# Mutating a minibinder against a Streptomyces ATPase

The target was an ATPase from Streptomyces, possibly just one of its domains.

Target sequence: MSDSAREGIDITRVFEAPRERVFEAWTTPEDFAAWYGADAEVPLDRVSMDVRPGGAWSLVIVVPGTEMPFHGVYREVIAPERLVFTLKDATAPADIEGEVVTATFTELGDRSTEVVFQQRGGNLTAEQYAAAEDGWEAFFDTLAHHLVL

Starting binder sequence: SEEERRERERRRKLKAVSFLLFRIITYMKNKLKEIRKRSEDSDSEEVEDEFEEVKEQFNDALEYILKLLEEVQ

Backbone model:
């Protein structure tokens, strides 16, 4: 076991859907809003996604008392196998592009897709990365449910 | 089974709570840091009003978290 600072999040999940459908769920506003945020509301009319290298994306998770804006820029969009984008909330310093998310989609069968997910940046403490990992796991649980509807 | 479905939903809700708590705390810290920076250029009444607003927002968000935790019971 290493005592060095935690540098990110690593999650591997298998979803019961074709790879093209899983990739679409990450790159289509209606789908993304349905699973990003888990139990909290993500209003579709406040989602913006220009899914191409250099394109911007943004959305807002809404809870009573506050709103949690998220935004970033796509770096790589290689349909249907790879997506790389930056991820930043509105409270992060402007001179930092934020964390970098990498998702790689591998076809395992007709309705079986492996997603290898990474988040990197080093901007969070180990405890904060653990909490963010819990968030992504909750998001992925919602995505799994969404894909079989 | 129904037991498995209920336990799966419980774990998902607890993960969601963990995520939301993390975000709320981060927002609170950042808003307080910004109020501290502006206090050098603002009078004390303006700073106090901004602080009270942040307290209300944080309290509302925490009440939402408490309600989510009641649903996990």
């Amino acid at each position: 076991m290493s005592d060095s600072a935690r540098e990110g999040i690593d999650i591997t999940r298998v979803f019961e859907a074709p790879r093209e459908r899983v990739f679409e769920a990450w790159t289509t506003p209606e789908d993304f809003a349905a699973w990003y945020g888990a139990d909290a509301e993500v209003p579709l009319d406040r989602v913006s996604m220009d899914v191409r290298p250099g394109g911007a994306w943004s959305l807002v998770i809404v809870v009573p008392g506050t709103e949690m804006p998220f935004h970033g820029v796509y770096r790589e969009v290689i349909a249907p196998e790879r997506l790389v984008f930056t991820l930043k909330d509105a409270t992060a310093p402007a001179d930092i592009e934020g964390e970098v998310v990498t998702a790689t989609f591998t076809e395992l069968g007709d309705r079986s897709t492996e997603v290898v997910f990474q988040q990197r940046g080093g901007n969070l403490t180990a405890e904060q990365y653990a909490a963010a990992e819990d968030g992504w796991e909750a998001f992925f649980d919602t995505l799994a449910h969404h894909l079989v509807l | 089974s129904e037991e498995e479905r209920r336990e799966r939903e419980r774990r998902r809700k607890l993960k969601a709570v963990s995520f939301l708590l993390f975000r709320i705390i981060t927002y609170m810290k950042n808003k307080l840091k910004e109020i501290r920076k502006r206090s050098e250029d603002s009078d004390s009444e303006e700073v106090e009003d901004e602080f009270e607003e942040v307290k209300e927002q944080f309290n509302d968000a925490l009440e939402y978290i408490l309600k989510l935790l009641e649903e996990v019971q």

All structures and binding outcomes here were computed, not measured.

## Trial 1: phenylalanine 19 to isoleucine, aspartate 60 to asparagine

These binder mutations were predicted to be strongly deleterious, leaving the starting design as the baseline. Phe19, in the first helix, had rested against target Ile61, Gly135 and Phe139, while Asp60, in the second, only grazed the target. The variant could not be placed reliably, perhaps because isoleucine filled that hydrophobic patch poorly.

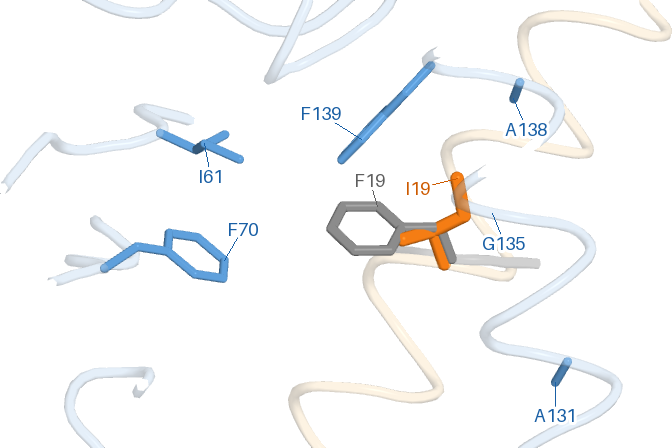
Phenylalanine 19 to isoleucine near target Ile61, Gly135 and Phe139, with the old side chain gray, the new orange and target residues blue. The close-ups each come from a single predicted structure, whose polar contacts are dashed; the description keeps to bonds found in a majority of the models.

## Trial 2: phenylalanine 22 to arginine, alanine 61 to methionine

Predicted affinity fell sharply. Phe22 had lain against Gln128 and Ala131 on a target helix, and Ala61 had skimmed the target's Pro64–Gly65 loop. No dependable binding mode emerged. Arginine may have brought charge where a ring fitted better, or methionine may have crowded the loop.

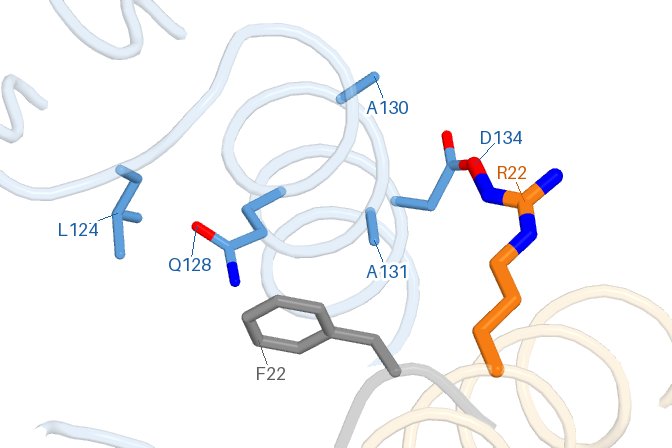
Phenylalanine 22 to arginine beside target Gln128 and Ala131.

## Trial 3: phenylalanine 22 to tryptophan, lysine 33 to phenylalanine

This pair was predicted to be beneficial and entered the baseline. Trp22 kept the old ring's contacts and also reached target Leu124 and Ala132, while binder Arg12 picked up target Ala138. Position 33 had no lasting contact either way, so the broader ring at 22 was the likelier, though unproven, cause.

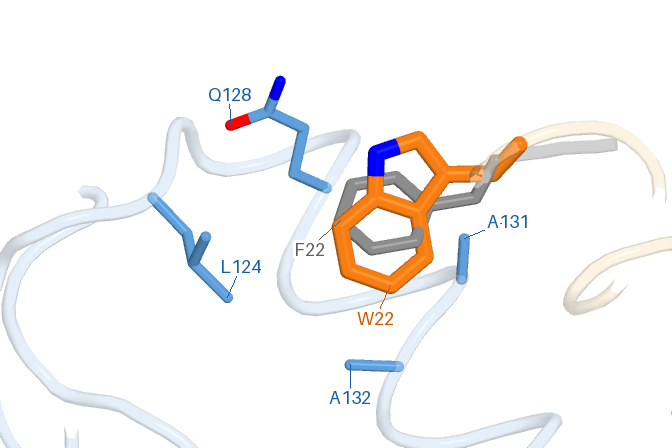
Phenylalanine 22 to tryptophan among target Leu124, Gln128, Ala131 and Ala132.

## Trial 4: arginine 12 to glutamine, tryptophan 22 to glutamine

Together these were expected to hurt badly. Arg12 had formed a salt bridge with target Asp39 and leaned on Ala138 and Asp141. The mutations removed both its charge and the broad nonpolar face of Trp22, and either loss could explain why the complex became uncertain.

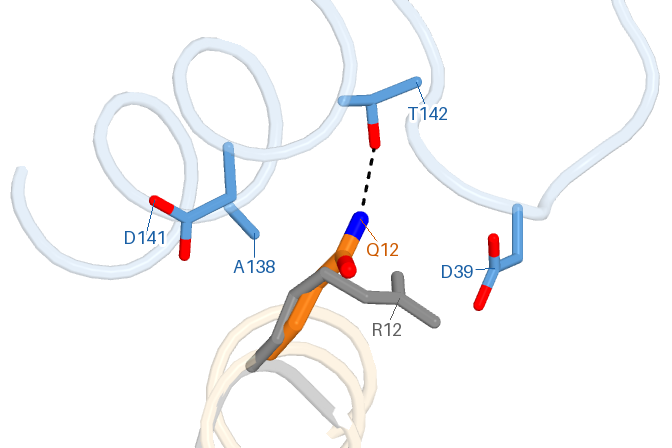
Arginine 12 to glutamine near target Asp39 and Asp141.

## Trial 5: arginine 12 to lysine, isoleucine 24 to leucine

Predicted affinity decreased steeply, and no trustworthy pose remained. Lysine kept the charge that had paired with target Asp39, and leucine kept the nonpolar character that had suited target Val63. Shape or hydrogen-bond geometry presumably mattered at one or both sites.

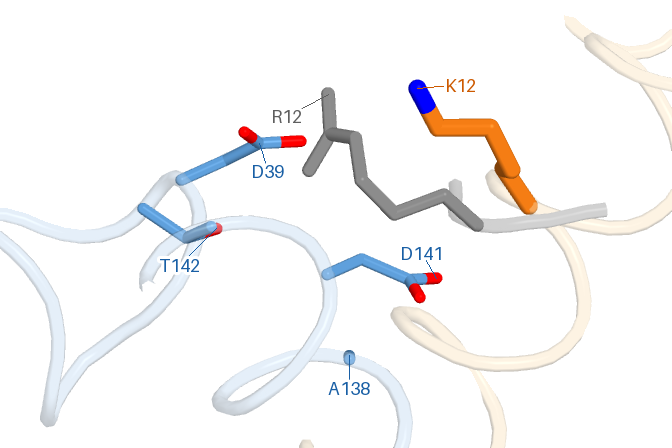
Arginine 12 to lysine near target Asp39 and Asp141.

## Trial 6: serine 18 to alanine, methionine 28 to glutamate

The prediction was strongly deleterious, with the binder's placement unresolved. Alanine lacked the hydroxyl through which Ser18 had hydrogen-bonded to target Asp134. Met28 had only brushed target Gly65 and Thr66, but a new charge there may also have contributed.

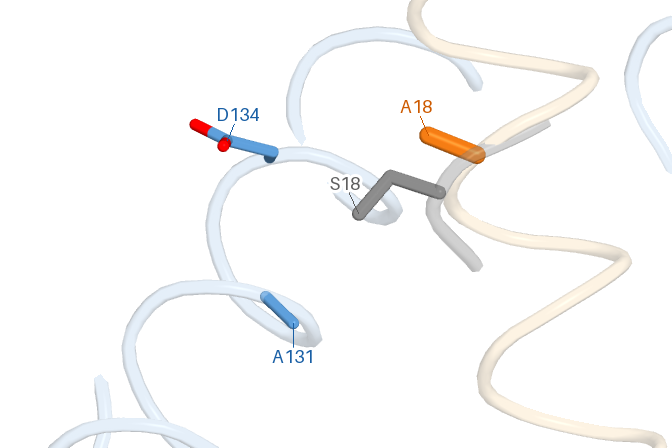
Serine 18 to alanine beside target Ala131 and Asp134.

## Trial 7: serine 18 to asparagine, glutamine 57 to isoleucine

These mutations were expected to hurt. Asn18 kept the hydrogen bond to target Asp134 and added contact with Ala131, and Ile57 lay against target Gly65 as glutamine had. Binder Asp60 gained Gly65, but Ile24 left target Val63 and Ala61 lost its backbone hydrogen bond to target Pro64, suggesting a poorer fit along that loop.

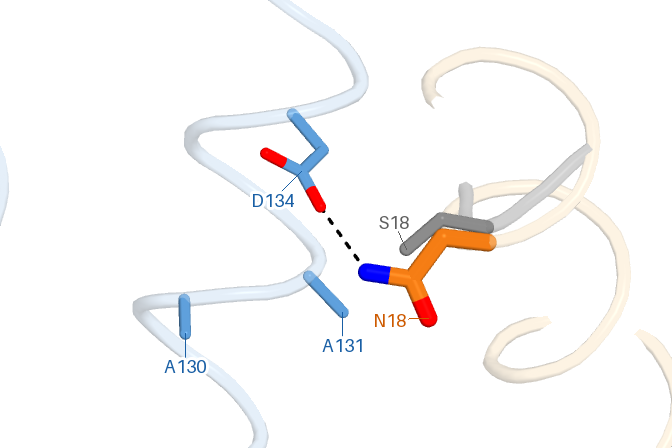
Serine 18 to asparagine beside target Ala131 and Asp134.

## Trial 8: isoleucine 24 to lysine, tyrosine 27 to serine

A large drop in affinity was predicted. Ile24 had touched target Val63, and Tyr27 had sat at the fringe of target Thr66 and Glu67. Adding charge beside a valine and removing a ring probably weakened the nonpolar surface, though there was no reliable complex to inspect.

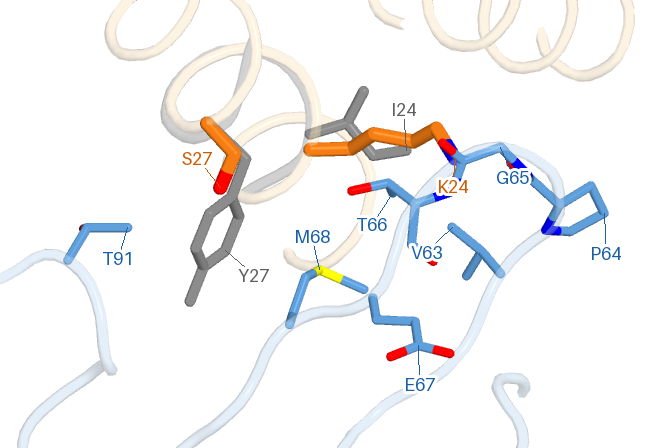
Isoleucine 24 to lysine and tyrosine 27 to serine, laid onto the baseline's pose near target Val63, Thr66 and Glu67.

## Trial 9: arginine 12 to tyrosine, lysine 15 to asparagine

This combination was predicted to be highly deleterious and gave no convincing pose. Arg12 had paired with target Asp39, and Lys15 had lain along target Asp134 and Glu137. Removing both positive charges may have cost too much attraction to this acidic surface.

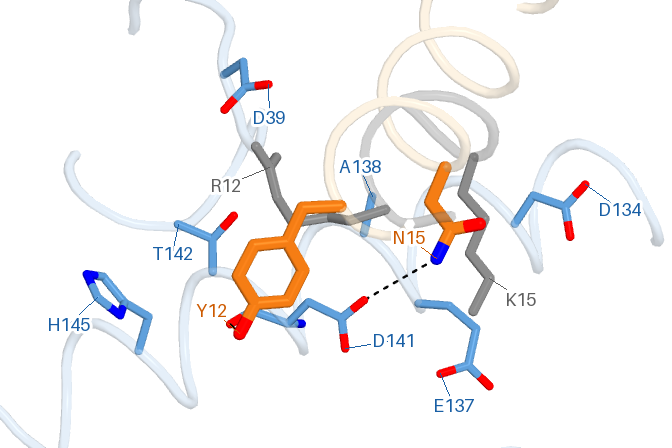
Arginine 12 to tyrosine and lysine 15 to asparagine near target Asp39, Asp134 and Glu137.

## Trial 10: arginine 12 to histidine, serine 42 to leucine

Predicted affinity increased, and both mutations joined the baseline. His12 replaced the salt bridge with hydrogen bonds to target Asp39 and Asp141, while staying against Ala138. Its compact polar ring apparently suited these carboxylates. Position 42, in the binder's loop, held no persistent contact before or after, although an indirect contribution remained possible.

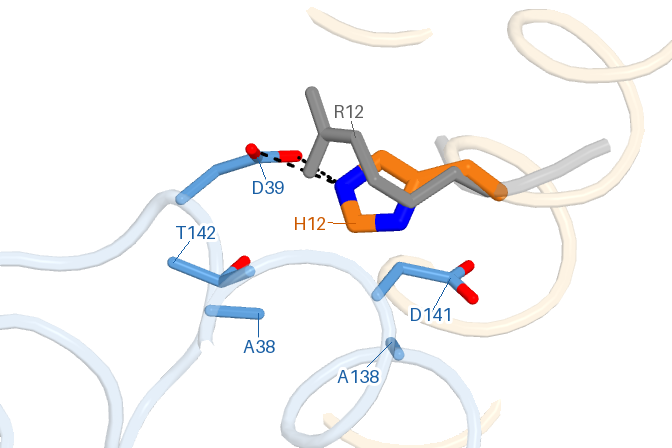
Arginine 12 to histidine near target Asp39, Ala138 and Asp141.

## Trial 11: arginine 23 to isoleucine, glutamine 57 to asparagine

The pair was expected to hurt severely. Arg23 had stretched across target Met68 and Phe70 to form a salt bridge with Asp89, whereas Ile23 reached only Met68. Asn57 stayed on target Gly65, though binder Asp60 slipped off Pro64. Losing arginine's reach and charge was the more plausible cause.

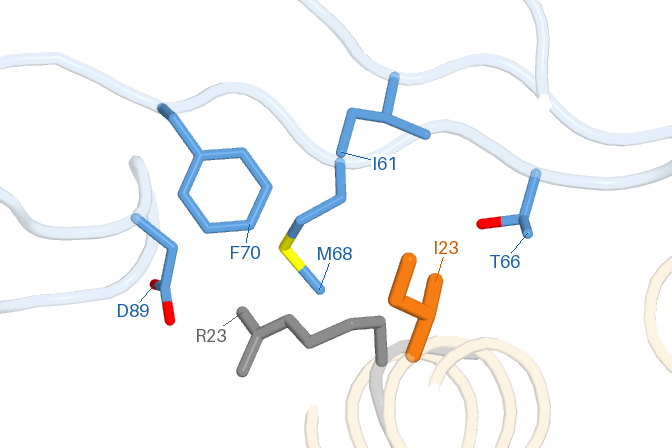
Arginine 23 to isoleucine near target Met68, Phe70 and Asp89.

## Trial 12: alanine 16 to valine, arginine 23 to glutamate

Here predicted affinity decreased. Glu23 retained target Met68 and Phe70 but brought a negative charge close to Asp89, probably causing repulsion. Val16, like alanine, hardly met the target. Binder Leu20 and Asp60 gained contacts, but Trp22 lost target Leu124 and Ala132, and Ile24 lost Val63.

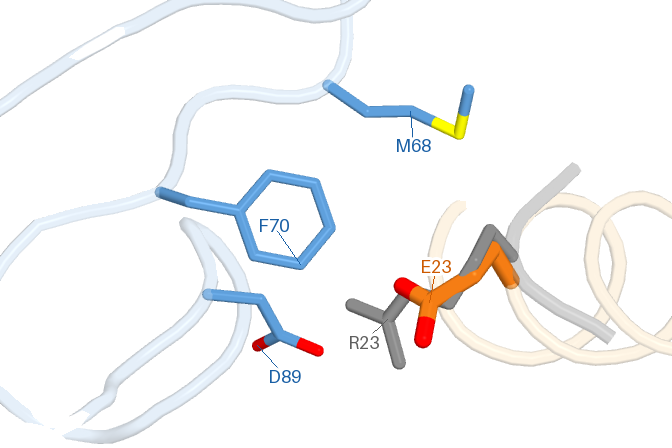
Arginine 23 to glutamate near target Met68, Phe70 and Asp89.

## Trial 13: alanine 16 to leucine, glutamine 57 to aspartate

These mutations were predicted to be beneficial and were carried into the baseline. Leu16 settled against target Ala38 and Asp39, plausibly filling space that alanine had left open, while Asp57 kept the contact with target Gly65. Binder Leu20 gained target Met68, although Ile24 left Val63 and Lys15 approached the like-charged target Arg13.

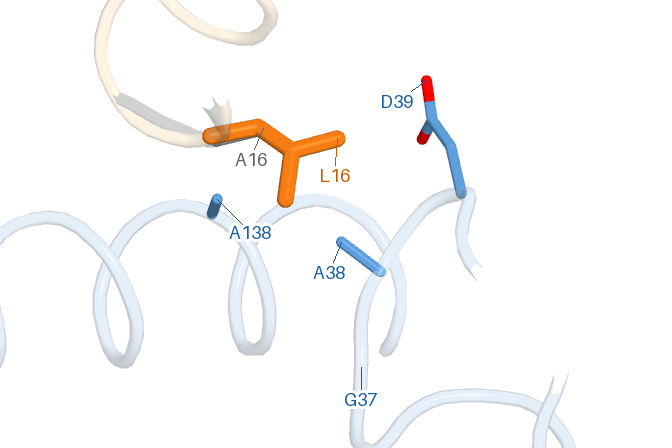
Alanine 16 to leucine beside target Ala38 and Asp39.

## Trial 14: lysine 15 to leucine, aspartate 60 to proline

Computed affinity dropped markedly. Leu15 still touched target Asp134 and Glu137 and avoided the like charge of Arg13, but gave up lysine's salt bridge to Asp141. Pro60 contacted target Pro64 and Gly65, yet may have distorted its own helix, since proline lacks a backbone NH. Binder Tyr27 and Asn30 also lost target contacts.

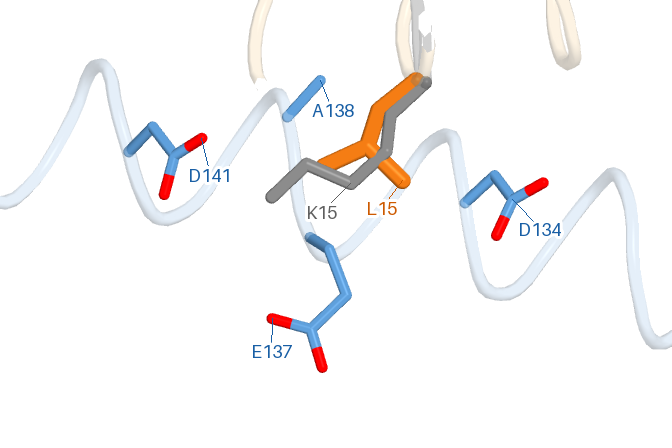
Lysine 15 to leucine near target Asp134, Glu137 and Asp141.

## Trial 15: lysine 13 to glutamine, serine 18 to phenylalanine

The predicted effect was deleterious. Gln13 made a new hydrogen bond to target Asp39, but Phe18 lost serine's bond to target Asp134 and scarcely touched the surface. Binder Phe19 also parted from target Ile61. Those losses seemed to outweigh the gain.

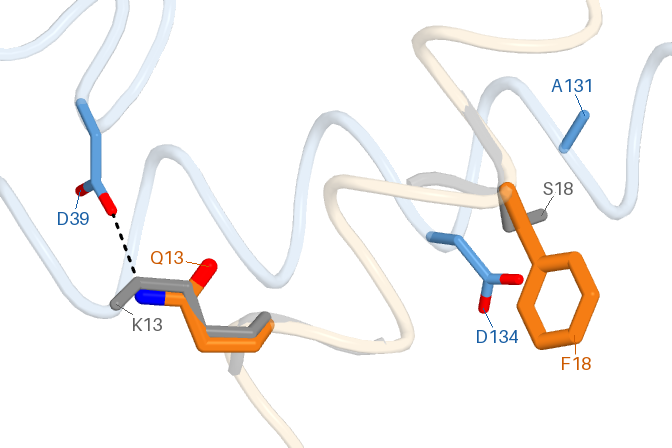
Lysine 13 to glutamine and serine 18 to phenylalanine near target Asp39, Ala131 and Asp134.

## Trial 16: phenylalanine 19 to tyrosine, alanine 61 to aspartate

This pair was predicted to be neutral, and the baseline stood. Tyr19 kept target Gly135 and Phe139 but lost Ile61. Asp61 exchanged alanine's backbone hydrogen bond with target Pro64 for bonds to Gly65 and Thr66. Nearby contacts also shifted, and the gains and losses may have cancelled.

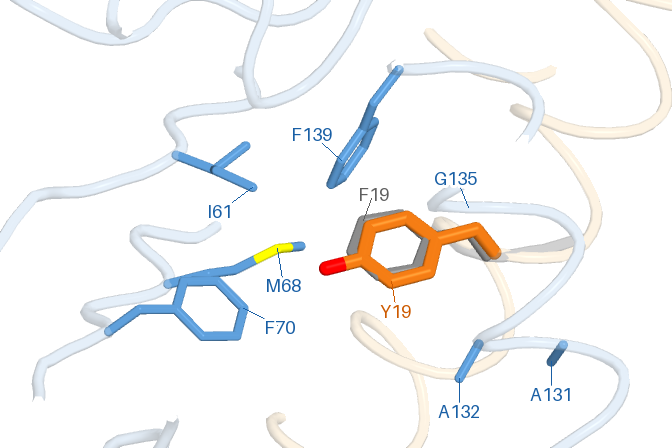
Phenylalanine 19 to tyrosine near target Ile61, Gly135 and Phe139.

## The resulting design and the target's preferences

The best design came from trial 13 and differed from the start by His12, Leu16, Trp22, Phe33, Leu42 and Asp57. Its predicted binding was far better, with a confidently modelled interface.

Final binder sequence: SEEERRERERRHKLKLVSFLLWRIITYMKNKLFEIRKRSEDLDSEEVEDEFEEVKEDFNDALEYILKLLEEVQ

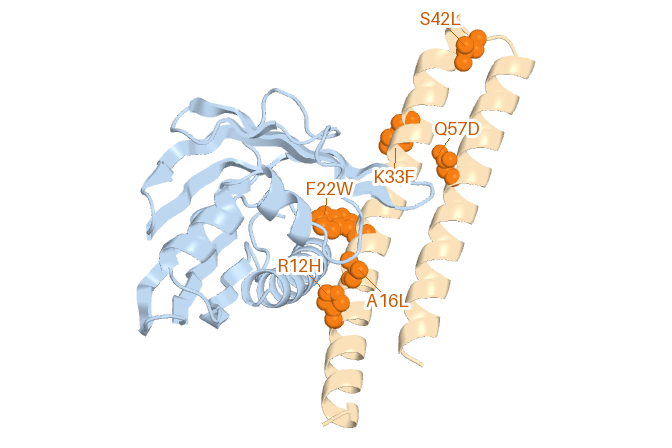
The final complex, with the target pale blue, the binder pale orange and side chains that differ from the start as orange spheres.

Because mutations came in pairs, each positional preference remained an inference. The predictions favored a first helix carrying an aromatic ring at 19 against target Gly135 and Phe139, tryptophan at 22 spanning target Leu124 to Ala132, and leucine at 16 against target Ala38 and Asp39.

Around these, the target's acidic residues favored specific binder partners: His12 for Asp39 and Asp141, Lys15 for Asp141, a small Ser18 for Asp134, and a long, positive Arg23 for Asp89. The second helix, through positions 57, 60, 61 and 64, lay along the target's Val63–Gly65 stretch and accepted aspartate at 57 or 61.

The predictions disfavored designs that lost the rings at 19 or 22, removed the charge at 15 or 23, replaced Ser18 or Ile24, or put proline into the second helix.